Designing a helical minibinder against a Campylobacter tetratricopeptide repeat protein

The chemical problem at this site is how to cover a largely nonpolar helical surface, where leucines and aromatic rings alternate with glycines, while accommodating the lysines and glutamates around its edge. The target was a tetratricopeptide repeat protein from Campylobacter, possibly a single domain of it, and the binder had 83 residues in three helices.

Target sequence: MVKFTLVGYLLGCANLGSLYEQGLGVKKDAQKAGEIWRKACEAKDGMSCFNLGTLYYNAMLGEKDVANAKNYLQKACAYGWNDGCEAAEAIEKAVKR

Starting binder: NNPLPDIELMQRFAEKAEDPADAERMERLFQEFNELGMRIMEARRRYREEPSEELKELGKRLFRQAMEVLREMNELARRVLAQ

Structure prediction before any mutation:
């Protein structure tokens, strides 16, 4: 049995999504960035969960989707990405007002 | 056509790979992919602060390099899983 971890691979995936989101050297494509980040978030990459949450909140995948944004930011928090904790809390406070 | 990350494929590779040489090669590819990812993050940060044609050209090179590594990772995984 060989020991093997996906952490470095998932970080690379998250950063590839940033190229698509930014359009840096490739045509800007928020949908493709979202696809990459969603799959990496499912594999528990907190940064990808955070990035996906911001796409939903900023209406970059269609209409603004606060419910999905909060859910993915909460996952980012749960997976150790502290900015997700703060962002999800901020959304929760804004929604309750 | 540009390949996308296939995380399920990589997970299956991690579960099934038996030959240490295949695992070592994939680890080197992961390291290269991660290093490219860090360069992408830095280029993105610089571009957001001050867009330039030089940063766009760097992004093109990083993207092409990432696509080559991604293709090689997918090909290795598929070959191993077909055994």
């Amino acid at each position: 049995m060989v020991k093997f971890t996906l952490v470095g691979y998932l970080l690379g995936c998250a950063n590839l999504g940033s190229l698509y989101e930014q359009g840096l050297g490739v045509k800007k494509d928020a949908q493709k960035a979202g696809e990459i980040w969603r799959k990496a978030c499912e594999a528990k990459d907190g940064m990808s969960c955070f990035n996906l949450g911001t796409l939903y909140y900023n209406a970059m995948l269609g209409e603004k989707d606060v419910a999905n944004a909060k859910n993915y930011l909460q996952k980012a928090c749960a997976y150790g990405w502290n900015d997700g904790c703060e962002a999800a809390e901020a959304i929760e406070k804004a929604v309750k007002r | 056509n540009n390949p996308l990350p296939d995380i399920e494929l990589m997970q299956r590779f991690a579960e099934k790979a038996e030959d240490p040489a295949d695992a070592e090669r994939m680890e080197r590819l992961f390291q290269e992919f991660n290093e490219l990812g860090m360069r992408i993050m830095e280029a993105r940060r610089r571009y957001r602060e001050e867009p330039s044609e030089e940063l766009k050209e760097l992004g093109k090179r990083l993207f092409r390099q990432a696509m080559e590594v991604l293709r090689e990772m997918n090909e290795l995984a598929r070959r191993v899983l077909a055994q």

All structures and binding outcomes here were computed from models, not measured. Each round mutated the template, meaning the best binder so far, and was judged against it.

The first round changed Met10 to Arg in helix 1 and Phe33 to Leu in helix 2, and computationally the variant bound far less favorably than the template. Both original residues had packed against target Tyr9, and Phe33 had also covered target Gly12 and Cys13. The variant had no reliable pose, so I could only infer that a new charge, a lost ring or both had spoiled this nonpolar patch.

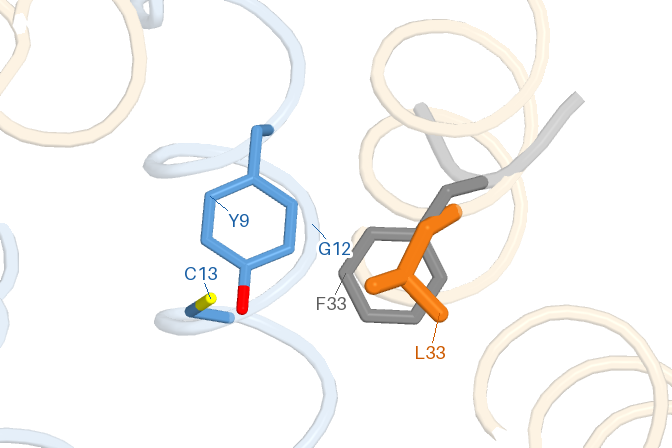
Phe33 to Leu, laid onto the template's pose beside target Tyr9, Gly12 and Cys13, with the old side chain gray, the new one orange and target residues blue. Throughout, dashed lines are the polar contacts of just the one model drawn; the text follows the consensus of the predictions, so the two can differ.

With Pro5 to Ile in the N-terminal loop and Leu70 to Ala in helix 3, the binder was predicted to weaken. Ile5 kept proline's contacts with target Cys13 and Leu16 but missed Ile36, and binder Leu4 left target Lys32. Ala70 lost leucine's glancing contact with target Tyr9 and Leu16. Proline restricts the backbone, so replacing it may have loosened the loop.

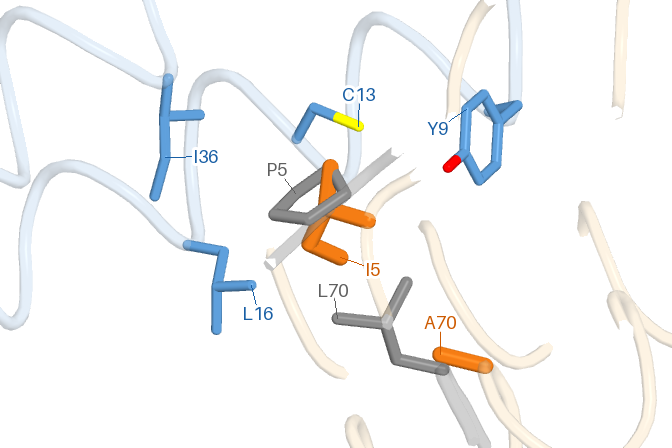
Pro5 to Ile and Leu70 to Ala, with target Tyr9, Cys13, Leu16 and Ile36.

Predicted binding with Phe63 to Leu and Leu70 to Thr, both in helix 3, worsened. Leu63 still met target Leu19, Tyr20 and Val26, but binder positions 63, 67 and 70 all lost touch with target Leu16, suggesting that this leucine needed bulkier cover. Binder Leu4 gained contact with target Glu35, while binder Glu8 came near the like-charged target Glu42.

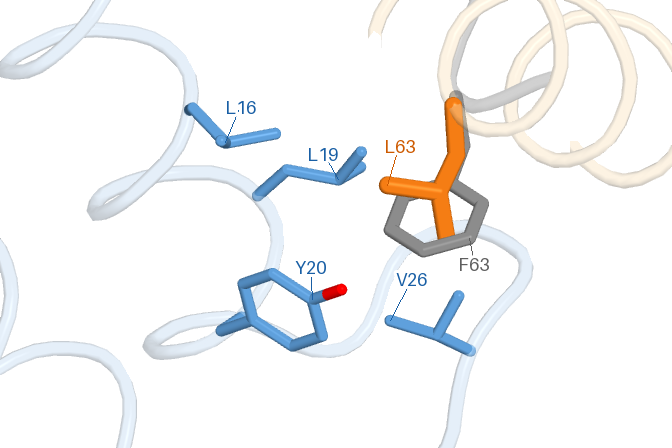
Phe63 to Leu, with target Leu16, Leu19, Tyr20 and Val26.

The model suggested that Leu4 to Ala and Glu27 to Tyr left affinity about where it was. Leu4 had rested on target Lys32 and Ile36, whereas alanine only grazed Lys32. Tyr27, in helix 2, gave up glutamate's contact with target Phe4. These contacts seemed dispensable, though the template was retained.

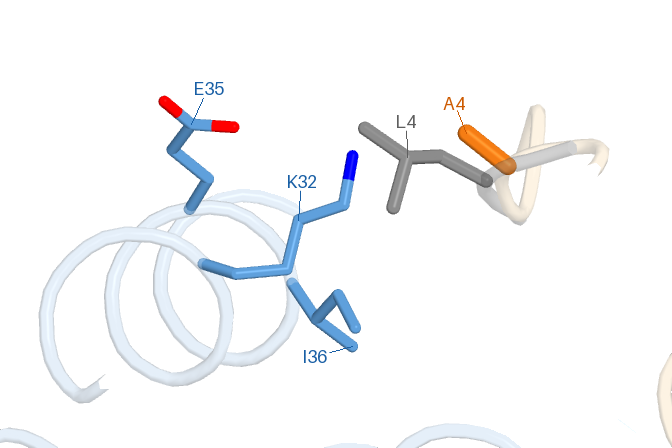
Leu4 to Ala, with target Lys32, Glu35 and Ile36.

The binder carrying Pro5 to Ser and Met41 to Arg was computed to bind less favorably. The small, polar serine made no lasting contact, binder Leu4 left target Lys32, and the backbone hydrogen bond between binder Asp6 and target Tyr9 disappeared. In helix 2, Met41 had packed against target Asn15, while arginine merely brushed Asn15, Met47 and Trp81. Either mutation could have been responsible.

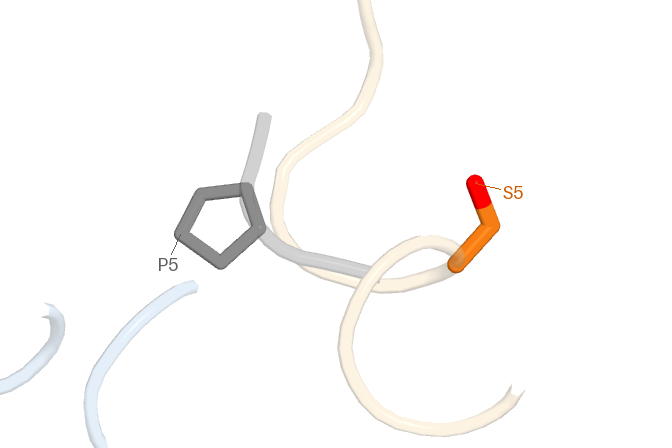
Pro5 to Ser, with the old binder laid onto the new pose and no target residue near enough to draw.

Once Met41 to Phe was introduced alone, the model gave a tighter binder, which became the template. The ring touched target Asn15 only lightly, less than methionine had, but binder Arg44 gained a hydrogen bond to target Ser18. Some later models also placed Phe41 against target Met47, a suitable partner for an aromatic ring. The benefit may therefore have been partly indirect.

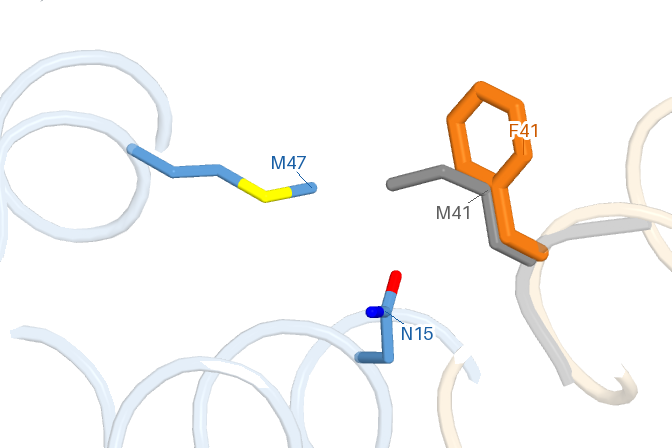
Met41 to Phe, with target Asn15 and Met47.

Modelled binding with Phe33 to Ser and Asn34 to His worsened sharply. Serine kept just a trace of the ring's contact with target Gly12, and His34 lay against target Leu11 instead of Gly8. Binder Leu4 also lost target Ile36, and binder Ile7 lost target Cys13. Glycine leaves a hollow on a helix surface, and serine was probably too small to fill the one at Gly12.

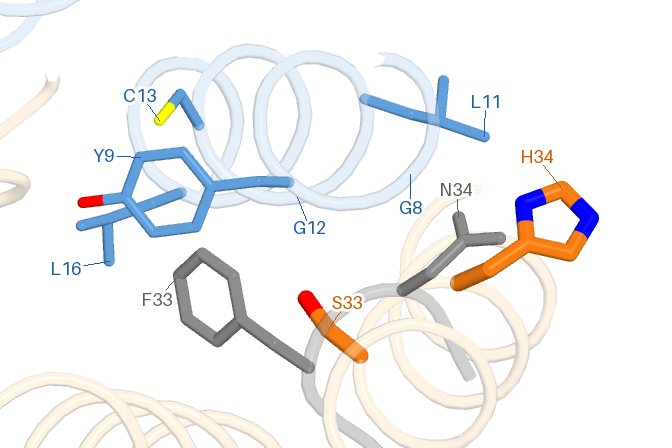
Phe33 to Ser and Asn34 to His, with target Gly8, Tyr9, Leu11, Gly12 and Cys13.

Ile7 to Met and Ala17 to Glu left predicted affinity much lower than before. In helix 1, methionine retained isoleucine's contacts with target Tyr9, Leu10, Cys13, Lys39 and Ala40. Glu17, in a loop, lost only a faint contact with target Val2. The contacts did not explain so large a drop.

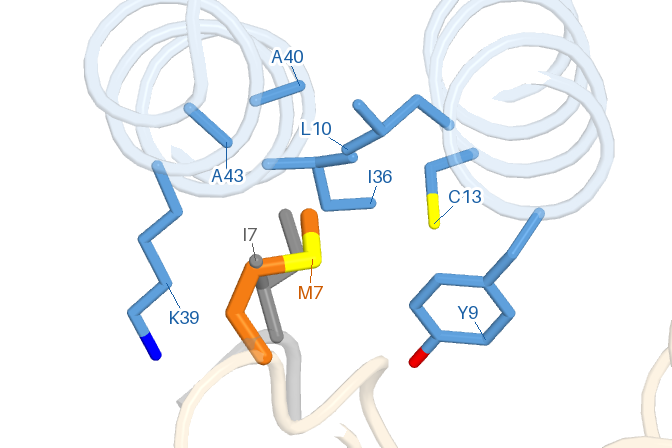
Ile7 to Met, with target Tyr9, Leu10, Cys13, Lys39 and Ala40.

Computationally, the binder carrying Pro5 to Asp and Ala17 to Glu compared very unfavorably with the template. Aspartate abandoned proline's nonpolar contacts and sat near target Glu35, where repulsion would be expected. Binder Leu4 lost target Lys32, and the hydrogen bonds from binder Asp6 and Arg44 to target Tyr9 and Ser18 went too, although binder Leu70 gained packing on target Tyr9. Glu17, again out of contact, was common to this drop and the previous one but was never tested alone.

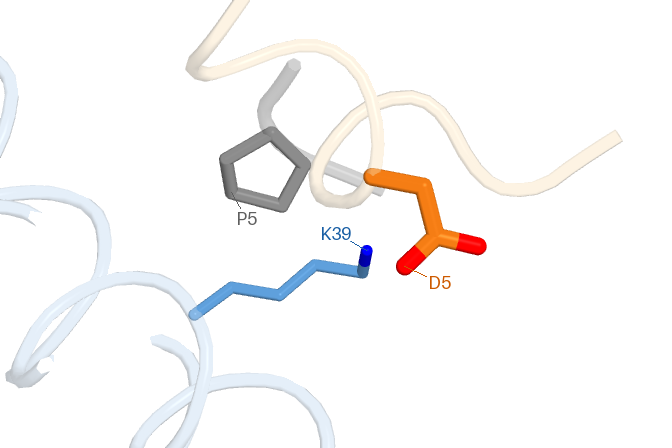
Pro5 to Asp, with the old binder laid onto the new pose and target Lys39 shown.

With Pro5 to Leu and Ile7 to Leu, the binder became weaker in the model. Leu5 reached target Tyr9, Cys13 and Ile36 but not Leu16, and Leu7 kept only Tyr9 of isoleucine's partners. Binder Leu4 lost its contacts, and binder Arg44 its bond to target Ser18. Both replacements were nonpolar, so shape probably mattered here as well as hydrophobicity.

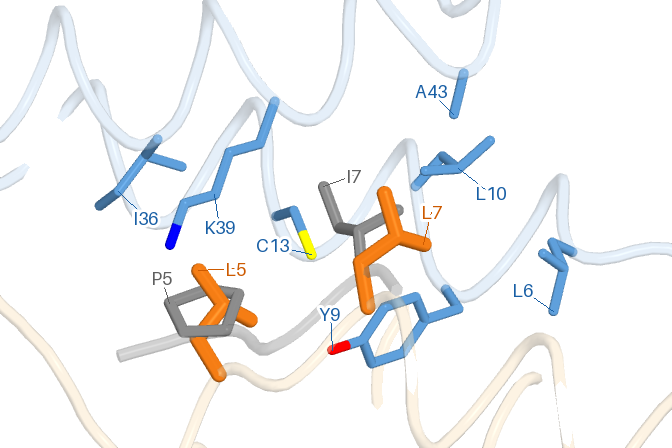
Pro5 to Leu and Ile7 to Leu, with target Tyr9, Leu10, Cys13, Ile36 and Lys39.

Predicted binding with Phe33 to Leu and Asn34 to Lys deteriorated greatly. Lys34 still lay against target Gly8, but Leu33 touched only target Tyr9, leaving Gly12 and Cys13. This suggested that leucine could not match the ring's reach, although the added charge may also have contributed.

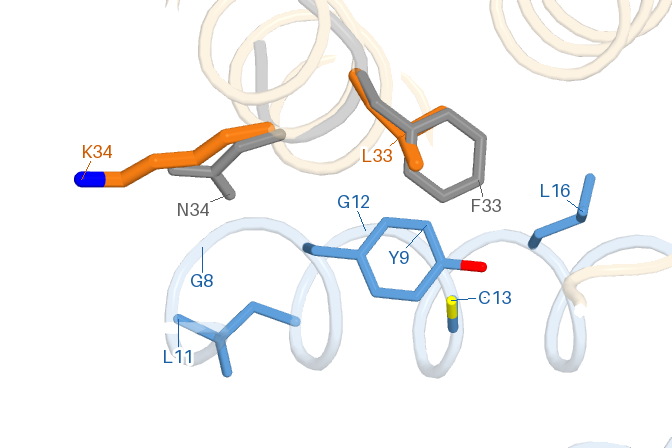
Phe33 to Leu and Asn34 to Lys, with target Gly8, Tyr9, Gly12 and Cys13.

The model put affinity lower than before with Pro5 to Ile and Phe41 to Thr. Threonine turned a light contact with target Asn15 into a hydrogen bond, but binder Ile5 and Ile7 both lost target Cys13, and binder Leu4 came away from target Lys32 and Ile36. The new bond apparently could not offset the loop's poorer packing, the missing ring or both.

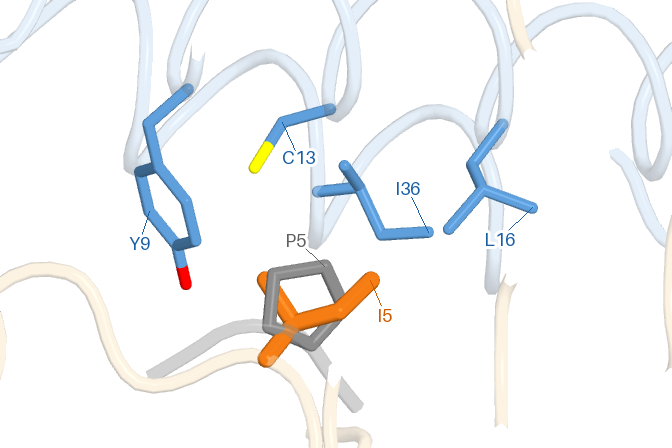
Pro5 to Ile, with target Tyr9, Cys13, Leu16 and Ile36.

The binder carrying only Gly37 to Arg was computed to bind far less favorably and had no dependable pose. Gly37, in helix 2, had made a backbone hydrogen bond to target Asn15. So close an approach probably left no room for a long, charged side chain.

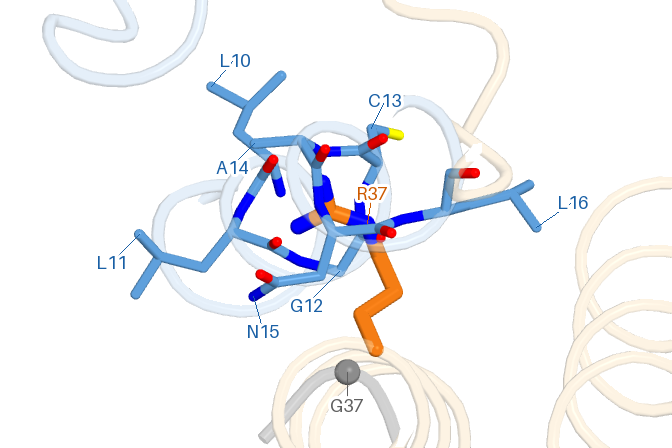
Gly37 to Arg, laid onto the template's pose near target Leu11, Gly12, Asn15 and Leu16.

Once Phe33 to Tyr and Lys60 to Glu were introduced, the binder was predicted to be much weaker, again without a trustworthy pose. Tyrosine added a hydroxyl where the ring had fitted against target Tyr9, Gly12 and Cys13, while Glu60 reversed the charge of a helix 3 residue that had rested on target Gly25. A crowded hydroxyl was plausible, but the two effects could not be separated.

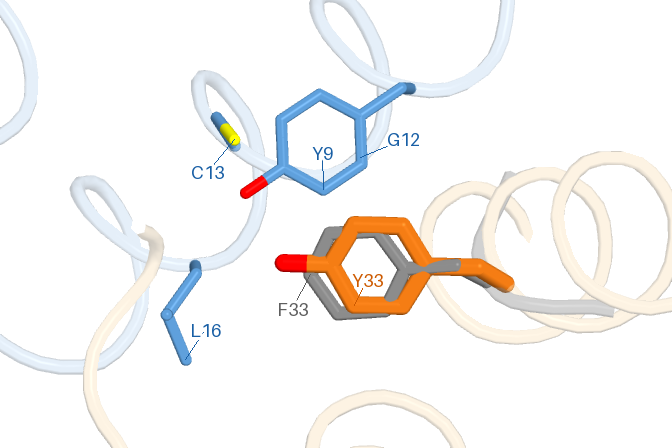
Phe33 to Tyr, with target Tyr9, Gly12, Cys13 and Leu16.

Modelled binding with Leu4 to Met and Ala14 to Thr improved, and both mutations entered the template. Methionine preserved the contacts with target Lys32 and Ile36. Thr14, in helix 1, kept alanine's contact with target Phe4 and also reached Leu6. Its extra bulk may have filled a small gap, though neither mutation could be credited alone.

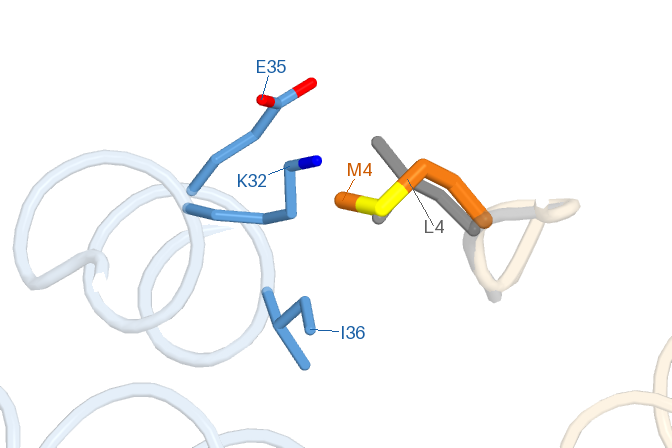
Leu4 to Met, with target Lys32, Glu35 and Ile36.

The model suggested that Gln11 to Ile and Ile40 to Val left affinity far lower than before. Ile11, in helix 1, only skimmed target Leu6, on which glutamine had packed. Val40, in helix 2, still met target Asn15 and Leu19, but binder Phe41 lost target Met47 and binder Arg44 lost its bond to target Ser18. Helix 2 may have settled differently, though these modest changes only partly explained the drop.

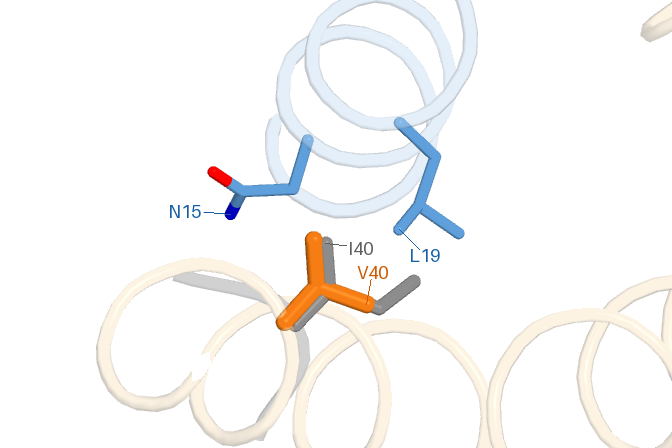
Ile40 to Val, with target Asn15 and Leu19.

The best design thus carried Leu4 to Met, Ala14 to Thr and Met41 to Phe. It had a confidently modelled interface and was predicted to bind far better than the starting binder.

Final binder: NNPMPDIELMQRFTEKAEDPADAERMERLFQEFNELGMRIFEARRRYREEPSEELKELGKRLFRQAMEVLREMNELARRVLAQ

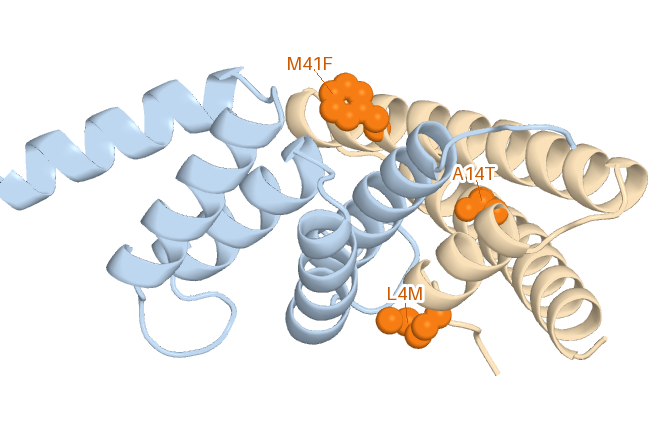
The final complex, with the target pale blue, the binder pale orange and the side chains of Met4, Thr14 and Phe41 as orange spheres.

For this target, the predictions favored closely fitted nonpolar packing. On the binder, that meant Phe33 over target Tyr9, Gly12 and Cys13, with Met10 and Phe30 also meeting Tyr9, and glycine at 37 beside target Asn15. They favored a rigid Pro5 against target Cys13, Leu16 and Ile36, a branched Ile7 beside target Leu10, and a large Phe63 spanning target Leu16 to Val26. Binder Phe41 and the pair Met4 and Thr14 improved the predicted fit, while binder Arg44 supplied hydrogen bonds to target Ser18 and Gln22 and a salt bridge to Glu21. The predictions argued against replacing binder Pro5 or Phe33, putting bulk at 37, trimming Ile40 or Phe63, or placing an acid near target Glu35, although of these only the change at 37 was tested alone.